An antibody Fv against a Ferrovibrio PAS domain-containing protein

The starting design is an antibody Fv that sits across a loop of a PAS domain-containing protein from Ferrovibrio sp., with its heavy chain reaching a nearby helix and its light chain a strand. All structures and binding effects described here are predicted by computation, and none has been measured in the laboratory.

Target: MKLEKPILQQLQAYWEDKRGDRPYPGREDIDPLELRFIIGHLILVDIEPTPLRFRYRLFGTAIAQRQGFDMTGKYLDQHPWPDLAEMARQTYCEVMATSKPTLIRRHGLVSDGYVDHQSLILPLGHSQVDMIMAGVAFTPAAERHLS

Starting design: VH: EVKLHQSGAELVNPGASVKISCKAPGYTSKHSSTEWVKQRPGHGLEWIGEILPKSGLTNYNEKFKDKATFTADTSSNTAYMQLSSLTSDDSAVYYCAKSSLVYWGQGTTVTVSS VL: DIELTQSPSSMYASLGERVTITCKASQDINDFLNWFQQKPGKSPKTLIYHADKLVDGVPSRFSGSGSGQDYSLIISSLEFEDMGIYYCLQLYDDKVTFGGGTKLELK

Predicted starting complex, target first:
Amino acid sequence: MKLEKPILQQLQAYWEDKRGDRPYPGREDIDPLELRFIIGHLILVDIEPTPLRFRYRLFGTAIAQRQGFDMTGKYLDQHPWPDLAEMARQTYCEVMATSKPTLIRRHGLVSDGYVDHQSLILPLGHSQVDMIMAGVAFTPAAERHLS
Amino acid sequence: EVKLHQSGAELVNPGASVKISCKAPGYTSKHSSTEWVKQRPGHGLEWIGEILPKSGLTNYNEKFKDKATFTADTSSNTAYMQLSSLTSDDSAVYYCAKSSLVYWGQGTTVTVSS
Amino acid sequence: DIELTQSPSSMYASLGERVTITCKASQDINDFLNWFQQKPGKSPKTLIYHADKLVDGVPSRFSGSGSGQDYSLIISSLEFEDMGIYYCLQLYDDKVTFGGGTKLELK
């Protein structure tokens, strides 16, 4: 997996360290006190199994600012942008099925312009994937204007 | 109980630089950022920024980006903050902290003489 | 920036009294809020992290509550050693910000 963004490289290293020999770490292996470096770019999703629903436990402030909408405490099926919601649902389902990290790259519009972004989507769980931890990294429009 | 040890007090001339150290115990998580905070009477507390020791990743408060420079030495579990071009406004107590600002160092007083 | 407004800025209280200090954030911060105490000339000592979790070794008379934008630190029965200044901080954003503090003095 080729990551370009340093904060995502660090998130992947953290996840690898926490899982050890297992396919993925459990939610209790993830210490919020160790995630300060990525907190504004972090998403945590609870997976509810019957019916299958995805609930956002954490929706980082940098992501919320870019989308113009904070999903914290809300379900994915309540997302106001159906195309984005369907893409996210497919990605989470893929991670559940493969039990492996997924890297997504996009060039897309956000609330304040066009930026590049990468997302690293990581499974958490025990006998099955029951939570998603994702990091979202992008080049803010303000920083690009300074170059 | 995590105990962070900072270097001692500094009395310096205007225009000089100072480098403050923050040593964490060897059992401290390698994934924990070292955060830096400034405190002056009447100005409250201000977050200066953070460094993640393993990768060297830094994030600076824009207010301090031309004032502070962070480095780290993972072999000694020590983070450093250098303050440059000191003025009287830089006279303060400087703290390091770890584990999302749960554990704090004892503070380093910097006094910029007139 | 996420602003934190503490109330009150100062207060007097008697030994044994229940004390409540509040911290209001300018937006939801999803329980990413710490409370710490600072006595004159001393370093900060964290009491509560993640809104309601007690740091090991902190007396059980301290507790935290709240969610969203509104958080409280509670001292169930004030003791002499509890005098000092109490601060909240948020770490929901990349940039950490602090409340203005609440000075707690004996009446």
């Amino acid at each position: 997996m080729k990551l370009e963004k340093p904060i995502l490289q660090q998130l992947q290293a953290y996840w690898e360290d926490k899982r050890g020999d297992r396919p993925y770490p459990g939610r209790e292996d993830i210490d919020p006190l160790e995630l300060r470096f990525i907190i504004g770019h972090l998403i945590l999703v609870d997976i509810e199994p019957t019916p299958l629903r995805f609930r956002y436990r954490l929706f980082g402030t940098a992501i919320a600012q870019r989308q113009g909408f904070d999903m914290t405490g809300k379900y994915l099926d309540q997302h106001p942008w159906p195309d984005l919601a369907e893409m996210a649902r497919q990605t989470y389902c893929e991670v559940m099925a493969t039990s492996k990290p997924t890297l997504i790259r996009r060039h897309g519009l956000v609330s304040d312009g066009y930026v590049d972004h990468q997302s690293l989507i990581l499974p958490l769980g025990h006998s099955q994937v029951d939570m998603i931890m994702a990091g979202v990294a992008f080049t803010p429009a303000a920083e690009r204007h300074l170059s | 109980e995590v105990k962070l040890h900072q270097s001692g007090a500094e009395l310096v001339n205007p225009g000089a630089s100072v480098k403050i150290s923050c040593k964490a115990p060897g059992y401290t998580s390698k994934h924990s950022s070292t955060e830096w905070v400034k405190q002056r009477p009447g100005h409250g507390l201000e977050w200066i920024g953070e460094i993640l020791p393993k990768s060297g990743l830094t994030n600076y408060n824009e207010k301090f980006k031309d004032k502070a420079t962070f480095t780290a030495d993972t072999s000694s579990n020590t983070a450093y903050m250098q303050l440059s071009s000191l003025t009287s406004d830089d006279s303060a107590v400087y703290y390091c902290a770890k584990s999302s600002l749960v554990y704090w160092g004892q503070g380093t007083t910097v006094t910029v003489s007139s | 920036d996420i602003e934190l407004t503490q109330s009150p800025s100062s207060m007097y209280a008697s030994l044994g009294e229940r004390v409540t200090i509040t911290c209001k954030a300018s937006q939801d911060i999803n329980d990413f809020l710490n409370w710490f105490q600072q006595k004159p000339g001393k370093s900060p000592k964290t009491l509560i992290y993640h809104a309601d979790k007690l740091v090991d070794g902190v007396p059980s008379r301290f507790s935290g509550s709240g969610s969203g934008q509104d958080y409280s630190l509670i001292i169930s029965s004030l003791e002499f050693e509890d005098m000092g200044i109490y601060y909240c901080l948020q770490l929901y954003d990349d940039k950490v910000t602090f409340g203005g503090g609440t000075k707690l003095e004996l009446k």

Binder residues carry H: or L: for the heavy or light chain, target residues have no prefix, and numbering runs sequentially along each chain.

In the target loop, Arg36 forms salt bridges with H:Glu35 and H:Glu50 and hydrogen bonds with the CDR-L3 backbone, while Leu33 rests against CDR-H3 and L:Tyr49. CDR-H1 meets Glu34 and the helical residues Tyr14 and Asp17, and CDR-H2 covers Pro6, Ile7, Gln10 and Phe37. On the light-chain side, L:Phe32 and L:Tyr92 lie against Leu58. Each round is compared with the baseline, the best design up to that point.

Round 1 tries L:p.Val96Tyr, which ranks far lower. This CDR-L3 valine only grazes Arg36, and with tyrosine in its place no reliable binding arrangement is predicted. The ring may be too large for the space beside the arginine.

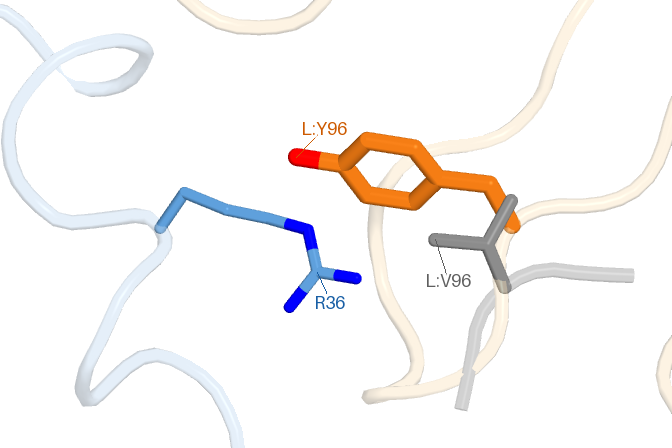
L:p.Val96Tyr beside Arg36, with the old side chain in gray, the new one in orange and the target in blue. Dashes in these pictures mark polar contacts in a single prediction; some don't hold up in repeat predictions, and the text doesn't count them.

In round 2, L:p.Val96Asp also ranks far lower. Again the complex cannot be modelled with confidence. An acid near Arg36 looks attractive, but the arginine already has glutamate partners, and another carboxylate might repel them or be costly to bury.

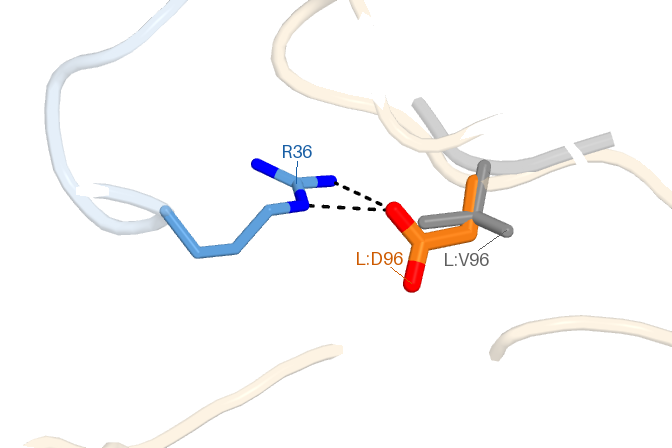
L:p.Val96Asp with target Arg36.

Round 3 brings L:p.Asp94Gly, and the design ranks lower. The backbone hydrogen bond to Arg36 survives, but the bond to the Gly40 backbone goes, and neighboring L:Asp93 loses its bonds to Arg36 and Thr61. Glycine's flexibility probably loosens this stretch of CDR-L3.

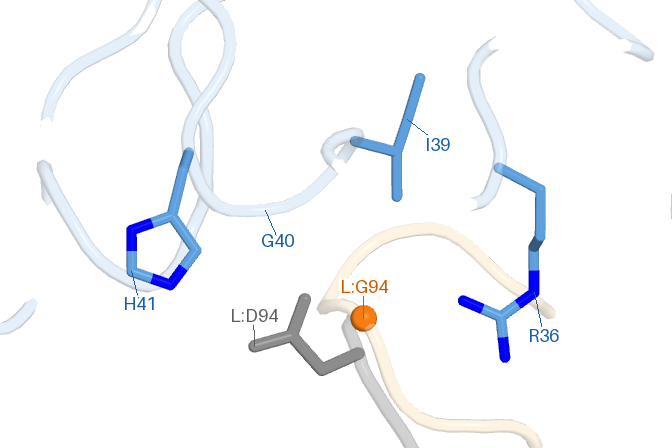
L:p.Asp94Gly with Arg36, Ile39, Gly40 and His41.

With H:p.His31Tyr in round 4, the design ranks higher and becomes the baseline. Like the histidine, this CDR-H1 tyrosine lies against Tyr14, Asp17 and Glu34 and hydrogen bonds to Asp17, although the salt bridge from H:Lys30 to Asp17 drops out. The contacts alone do not explain the gain; the larger ring may simply fit the helix surface better.

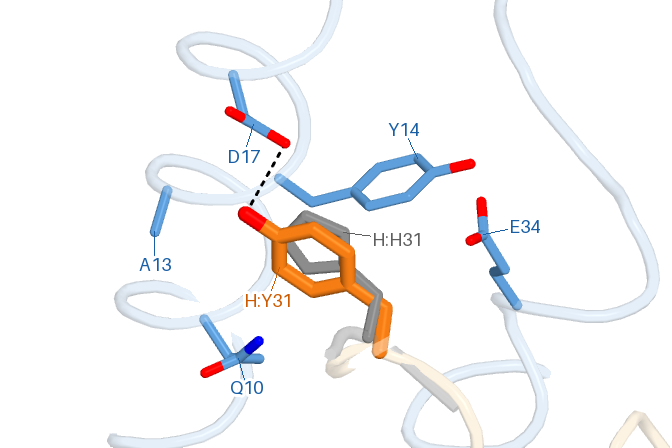
H:p.His31Tyr among Gln10, Ala13, Tyr14, Asp17 and Glu34.

Round 5 repeats L:p.Asp94Gly on the new baseline, where it ranks far lower. The same bonds from L:Asp94 and L:Asp93 disappear, and H:Leu57 also leaves Ile7. Added packing of H:Val102 on Leu33 and L:Asp93 on Thr61 does not compensate. Seeing the same local losses twice strengthens the case that CDR-L3 needs a side chain here.

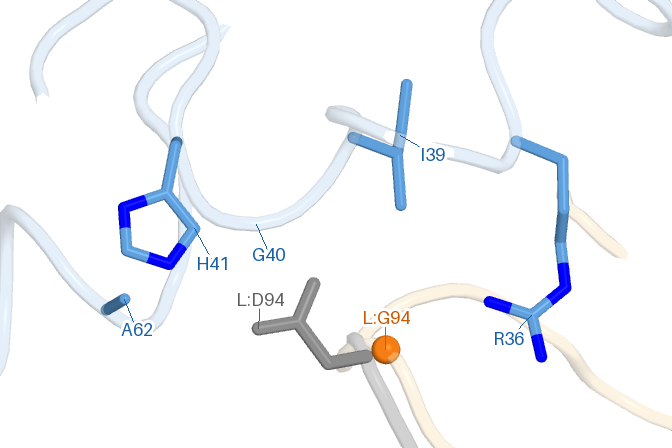
L:p.Asp94Gly with Arg36, Ile39, Gly40, His41 and Ala62.

H:p.Tyr31Met, in round 6, ranks far lower. Methionine keeps the contact with Tyr14 but gives up Glu34 and Asp17, including the hydrogen bond. Elsewhere H:Leu57 leaves Pro6, while H:Val102 and L:His50 pick up Leu33 and Pro32. Histidine and tyrosine both offer a flat ring with a hydrogen-bonding group, which seems to suit this partly acidic patch better than a flexible nonpolar chain.

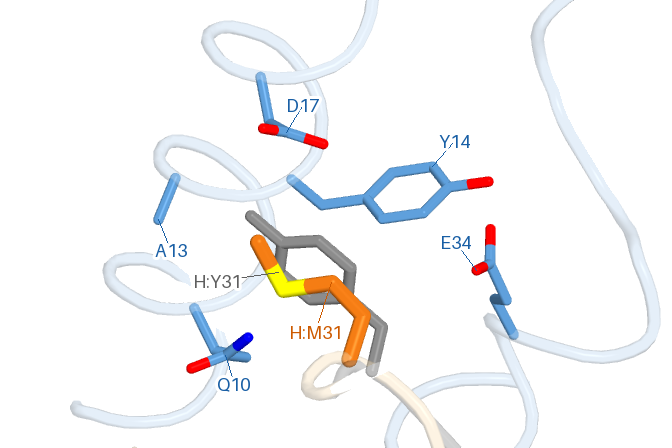
H:p.Tyr31Met among Gln10, Ala13, Tyr14, Asp17 and Glu34.

Round 7 tests L:p.Val96Ala, which ranks about level, so valine stays. Alanine likewise only brushes Arg36. The H:Glu50 salt bridge is lost, while H:Glu35 packs against Arg36 and L:Asp94 gains a hydrogen bond to His41. Taken with tyrosine and aspartate, this suggests that the position needs to be small and uncharged.

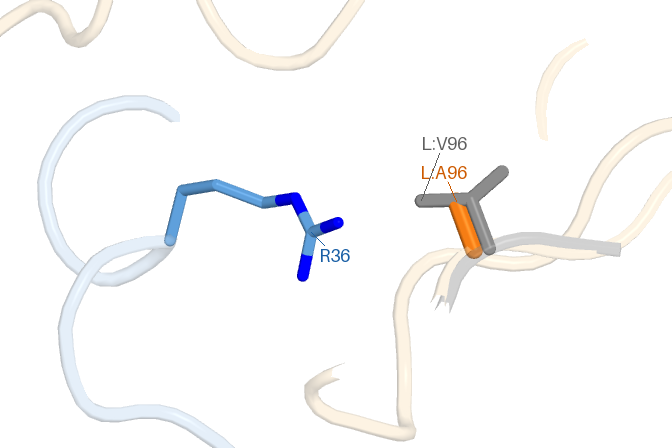
L:p.Val96Ala with target Arg36.

Round 8 combines H:p.Ser29Tyr/p.Ser55Gln/p.Ser100Trp with L:p.Asp94Leu, and the variant ranks far lower. No dependable model of the complex emerges. In the baseline, H:Ser29 hydrogen bonds to Glu34, H:Ser100 to the Leu33 backbone and L:Asp94 to the Gly40 backbone, while H:Ser55 skims Gln10. Bulky rings replacing closely placed serines could crowd the target loop, and leucine removes a polar side chain, but no single substitution can be blamed.

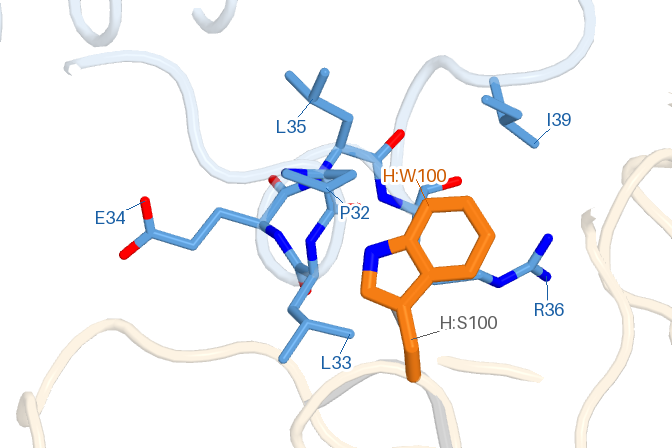
H:p.Ser100Trp beside the target loop from Pro32 to Ile39, with the variant laid onto the earlier design's pose.

In round 9, L:p.Asp94Glu ranks higher and is carried forward. Glutamate keeps the backbone bond to Arg36, packs against Gly40 instead of bonding to its backbone, and hydrogen bonds to His41. L:His50 also gains contact with Pro32. The extra methylene plausibly gives the acid a better reach along the loop, without glycine's looseness.

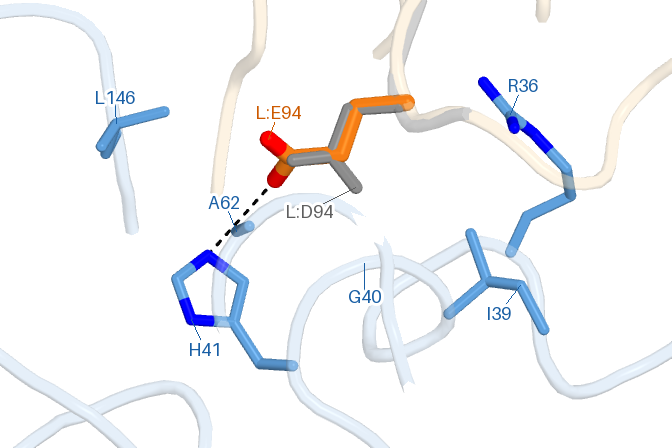
L:p.Asp94Glu with Arg36, Ile39, Gly40, His41 and Ala62.

L:p.Leu91Ala follows in round 10 and ranks higher, giving a new baseline. By now this CDR-L3 leucine both packs against Arg36 and hydrogen bonds to it through the backbone; alanine keeps only the bond. H:Ser100 loses its bond to the Leu33 backbone, but H:Val102 gains packing on Leu33 and L:Phe32 on Pro32. Removing bulk may let the target loop settle more comfortably between the chains.

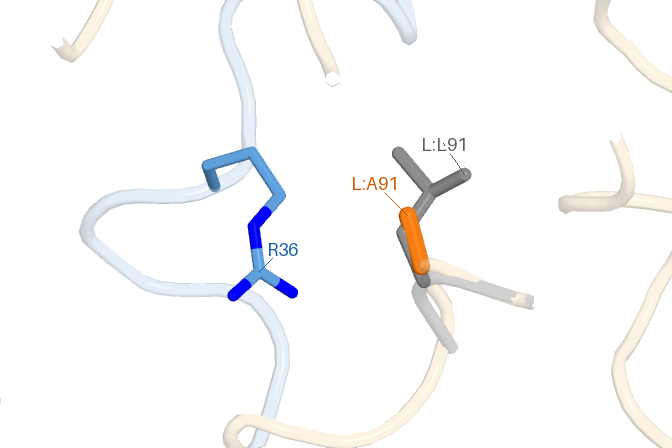
L:p.Leu91Ala with target Arg36.

The round 11 variant, H:p.Glu50Lys/p.Leu52His with L:p.Tyr92Phe/p.Val96Trp, ranks far lower. Its placement on the target is uncertain. Lysine puts a positive charge where H:Glu50 paired with Arg36, and tryptophan adds bulk where tyrosine already fared badly. Histidine replaces a leucine lying on Gln10 and Phe37, and phenylalanine lacks the hydroxyl that likely bonds to the Phe59 backbone. The first two are the natural suspects, though the effects cannot be separated.

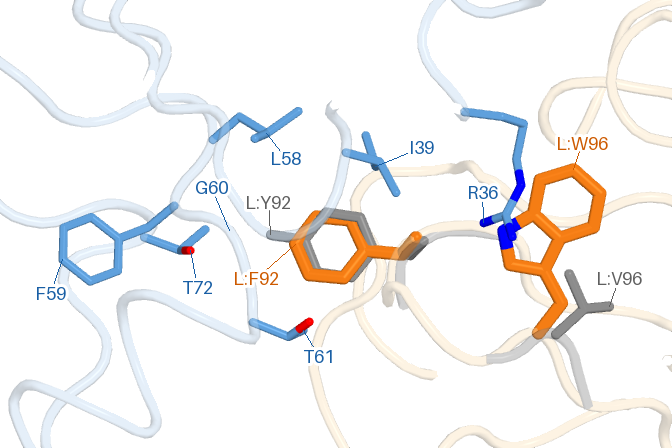
L:p.Tyr92Phe/p.Val96Trp with Arg36, Ile39, Leu58, Phe59 and Thr61, with the variant laid onto the earlier design's pose.

Round 12 makes H:p.Glu50Met/p.Leu57Met/p.Ser100His with L:p.Tyr92His, and the result ranks far lower. Here too there is no trustworthy pose. Methionine cannot keep the H:Glu50 salt bridge. The other substitutions alter H:Leu57 against Pro6, Ile7 and Gln10, H:Ser100 against Leu33 and Arg36, and L:Tyr92 against Leu58, Phe59 and Thr61. Both this round and the previous one replace H:Glu50 and L:Tyr92, which hints at their importance without isolating either.

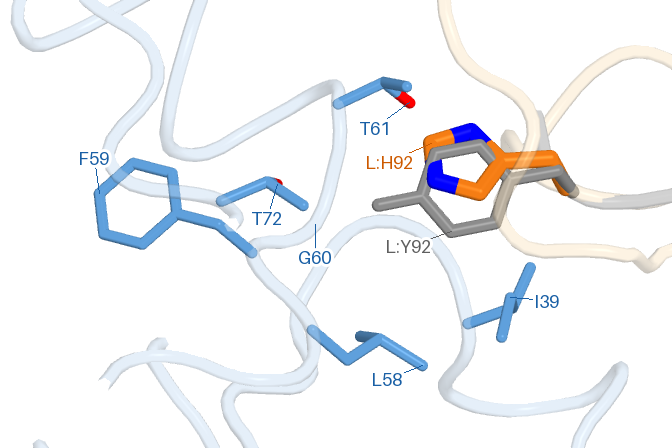
L:p.Tyr92His with Ile39, Leu58, Phe59, Thr61 and Thr72, with the variant laid onto the earlier design's pose.

Round 13 joins H:p.Ser33Leu/p.Leu52Asn to L:p.Gln27Tyr/p.Asp52Asn; it ranks higher, and the whole set enters the baseline. In CDR-H1, H:Leu33 packs against Arg36 and Phe37, which serine scarcely reached. In CDR-H2, H:Asn52 trades packing on Gln10 and Phe37 for a hydrogen bond to Gln10. L:Tyr27 in CDR-L1 bonds to Asp70, whereas glutamine only grazed Thr61, and position 52 in CDR-L2 has no lasting target contact before or after.

Around them, H:Tyr31 and H:Lys54 gain Gln10 and L:Asn30 gains Leu58, while H:Leu57 leaves Pro6 and Gln10 and H:Glu50 packs less against Arg36. The new leucine may take over the cover of Phe37 while asparagine supplies a polar partner for Gln10, but the credit belongs to the set.

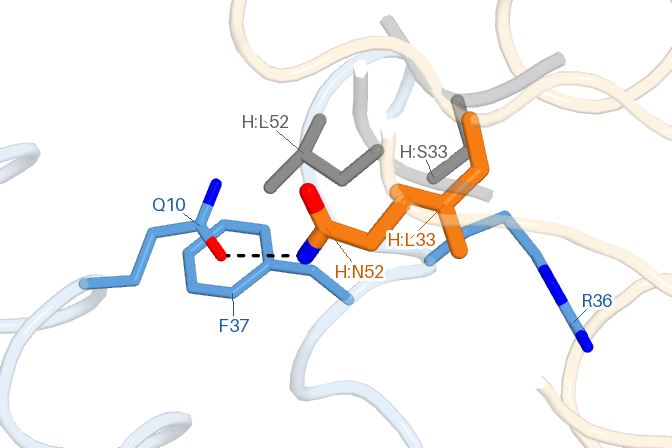
H:p.Ser33Leu/p.Leu52Asn with Gln10, Arg36 and Phe37.

H:p.Lys30Arg in round 14 leaves the ranking essentially unchanged and is not kept. The CDR-H1 lysine has its salt bridge to Asp17 again in this baseline, and arginine makes the same one, while H:Lys54 slips off Gln10. Either positive side chain appears to serve.

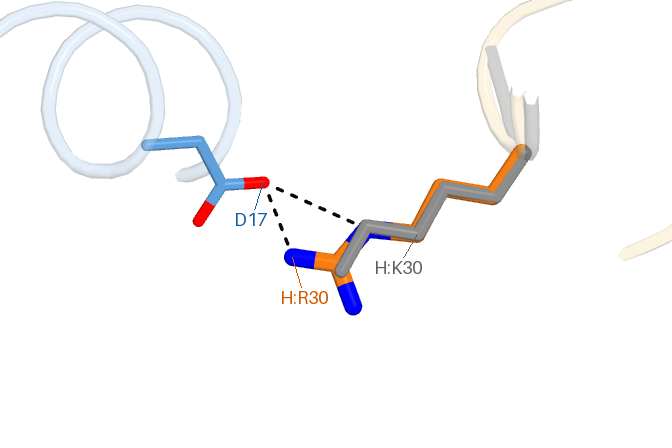
H:p.Lys30Arg with target Asp17.

In round 15, H:p.Ser29Asn ranks about the same, so serine remains. Asparagine reproduces the hydrogen bond and packing with Glu34, though H:Lys54 loses Gln10 and H:Ser99 loses Leu33. A compact hydrogen-bond donor seems sufficient at this CDR-H1 position.

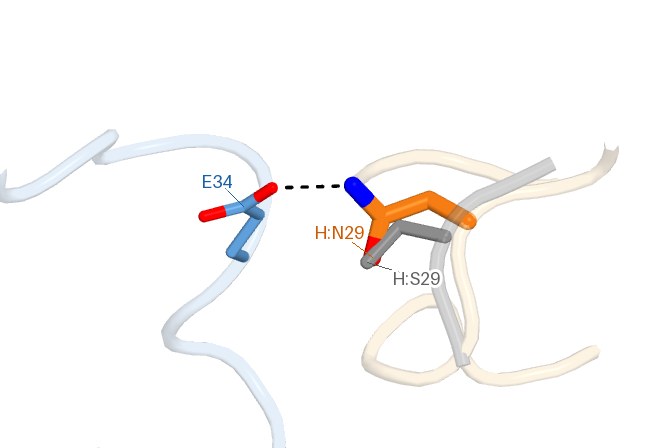
H:p.Ser29Asn with target Glu34.

The best design overall is the one from round 13, carrying H:p.His31Tyr/p.Ser33Leu/p.Leu52Asn and L:p.Gln27Tyr/p.Asp52Asn/p.Leu91Ala/p.Asp94Glu. It ranks far higher than the start, and its interface is predicted with confidence. In this model H:Tyr31 also bonds to the backbone of Ala13 and Tyr14, while L:Glu94 keeps its contacts with Arg36 and Gly40 but not the bond to His41.

Final design: VH: EVKLHQSGAELVNPGASVKISCKAPGYTSKYSLTEWVKQRPGHGLEWIGEINPKSGLTNYNEKFKDKATFTADTSSNTAYMQLSSLTSDDSAVYYCAKSSLVYWGQGTTVTVSS VL: DIELTQSPSSMYASLGERVTITCKASYDINDFLNWFQQKPGKSPKTLIYHANKLVDGVPSRFSGSGSGQDYSLIISSLEFEDMGIYYCLQAYDEKVTFGGGTKLELK

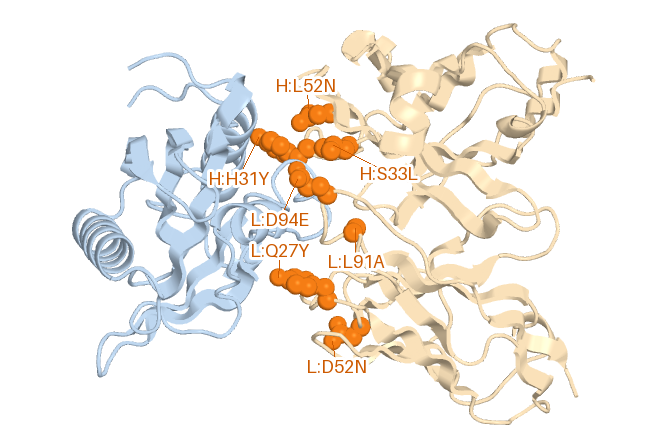
The whole final complex, with the target in pale blue, the binder in pale orange and the side chains that differ from the start as orange spheres.

For this target, the predictions favor a binder built around Arg36. That means acids at H:35 and H:50, backbone hydrogen bonds from CDR-L3, and room nearby, with alanine at L:91 and valine or alanine at L:96. Glutamate is preferred at L:94. The patch formed by Tyr14, Asp17 and Glu34 suits a hydrogen-bonding ring at H:31, best tyrosine, alongside lysine or arginine at H:30 and serine or asparagine at H:29.

The favored design also covers the target's Leu33 with small CDR-H3 side chains and Leu58 with L:Phe32 and L:Tyr92. Leucine at H:33, asparagine at H:52 and tyrosine at L:27 are supported only as part of a group. The predictions argue against a large ring or an acid at L:96, glycine at L:94 and methionine at H:31. More tentatively, since these were only tried in combinations, they discourage replacing H:Glu50 or L:Tyr92 and putting a ring at H:100.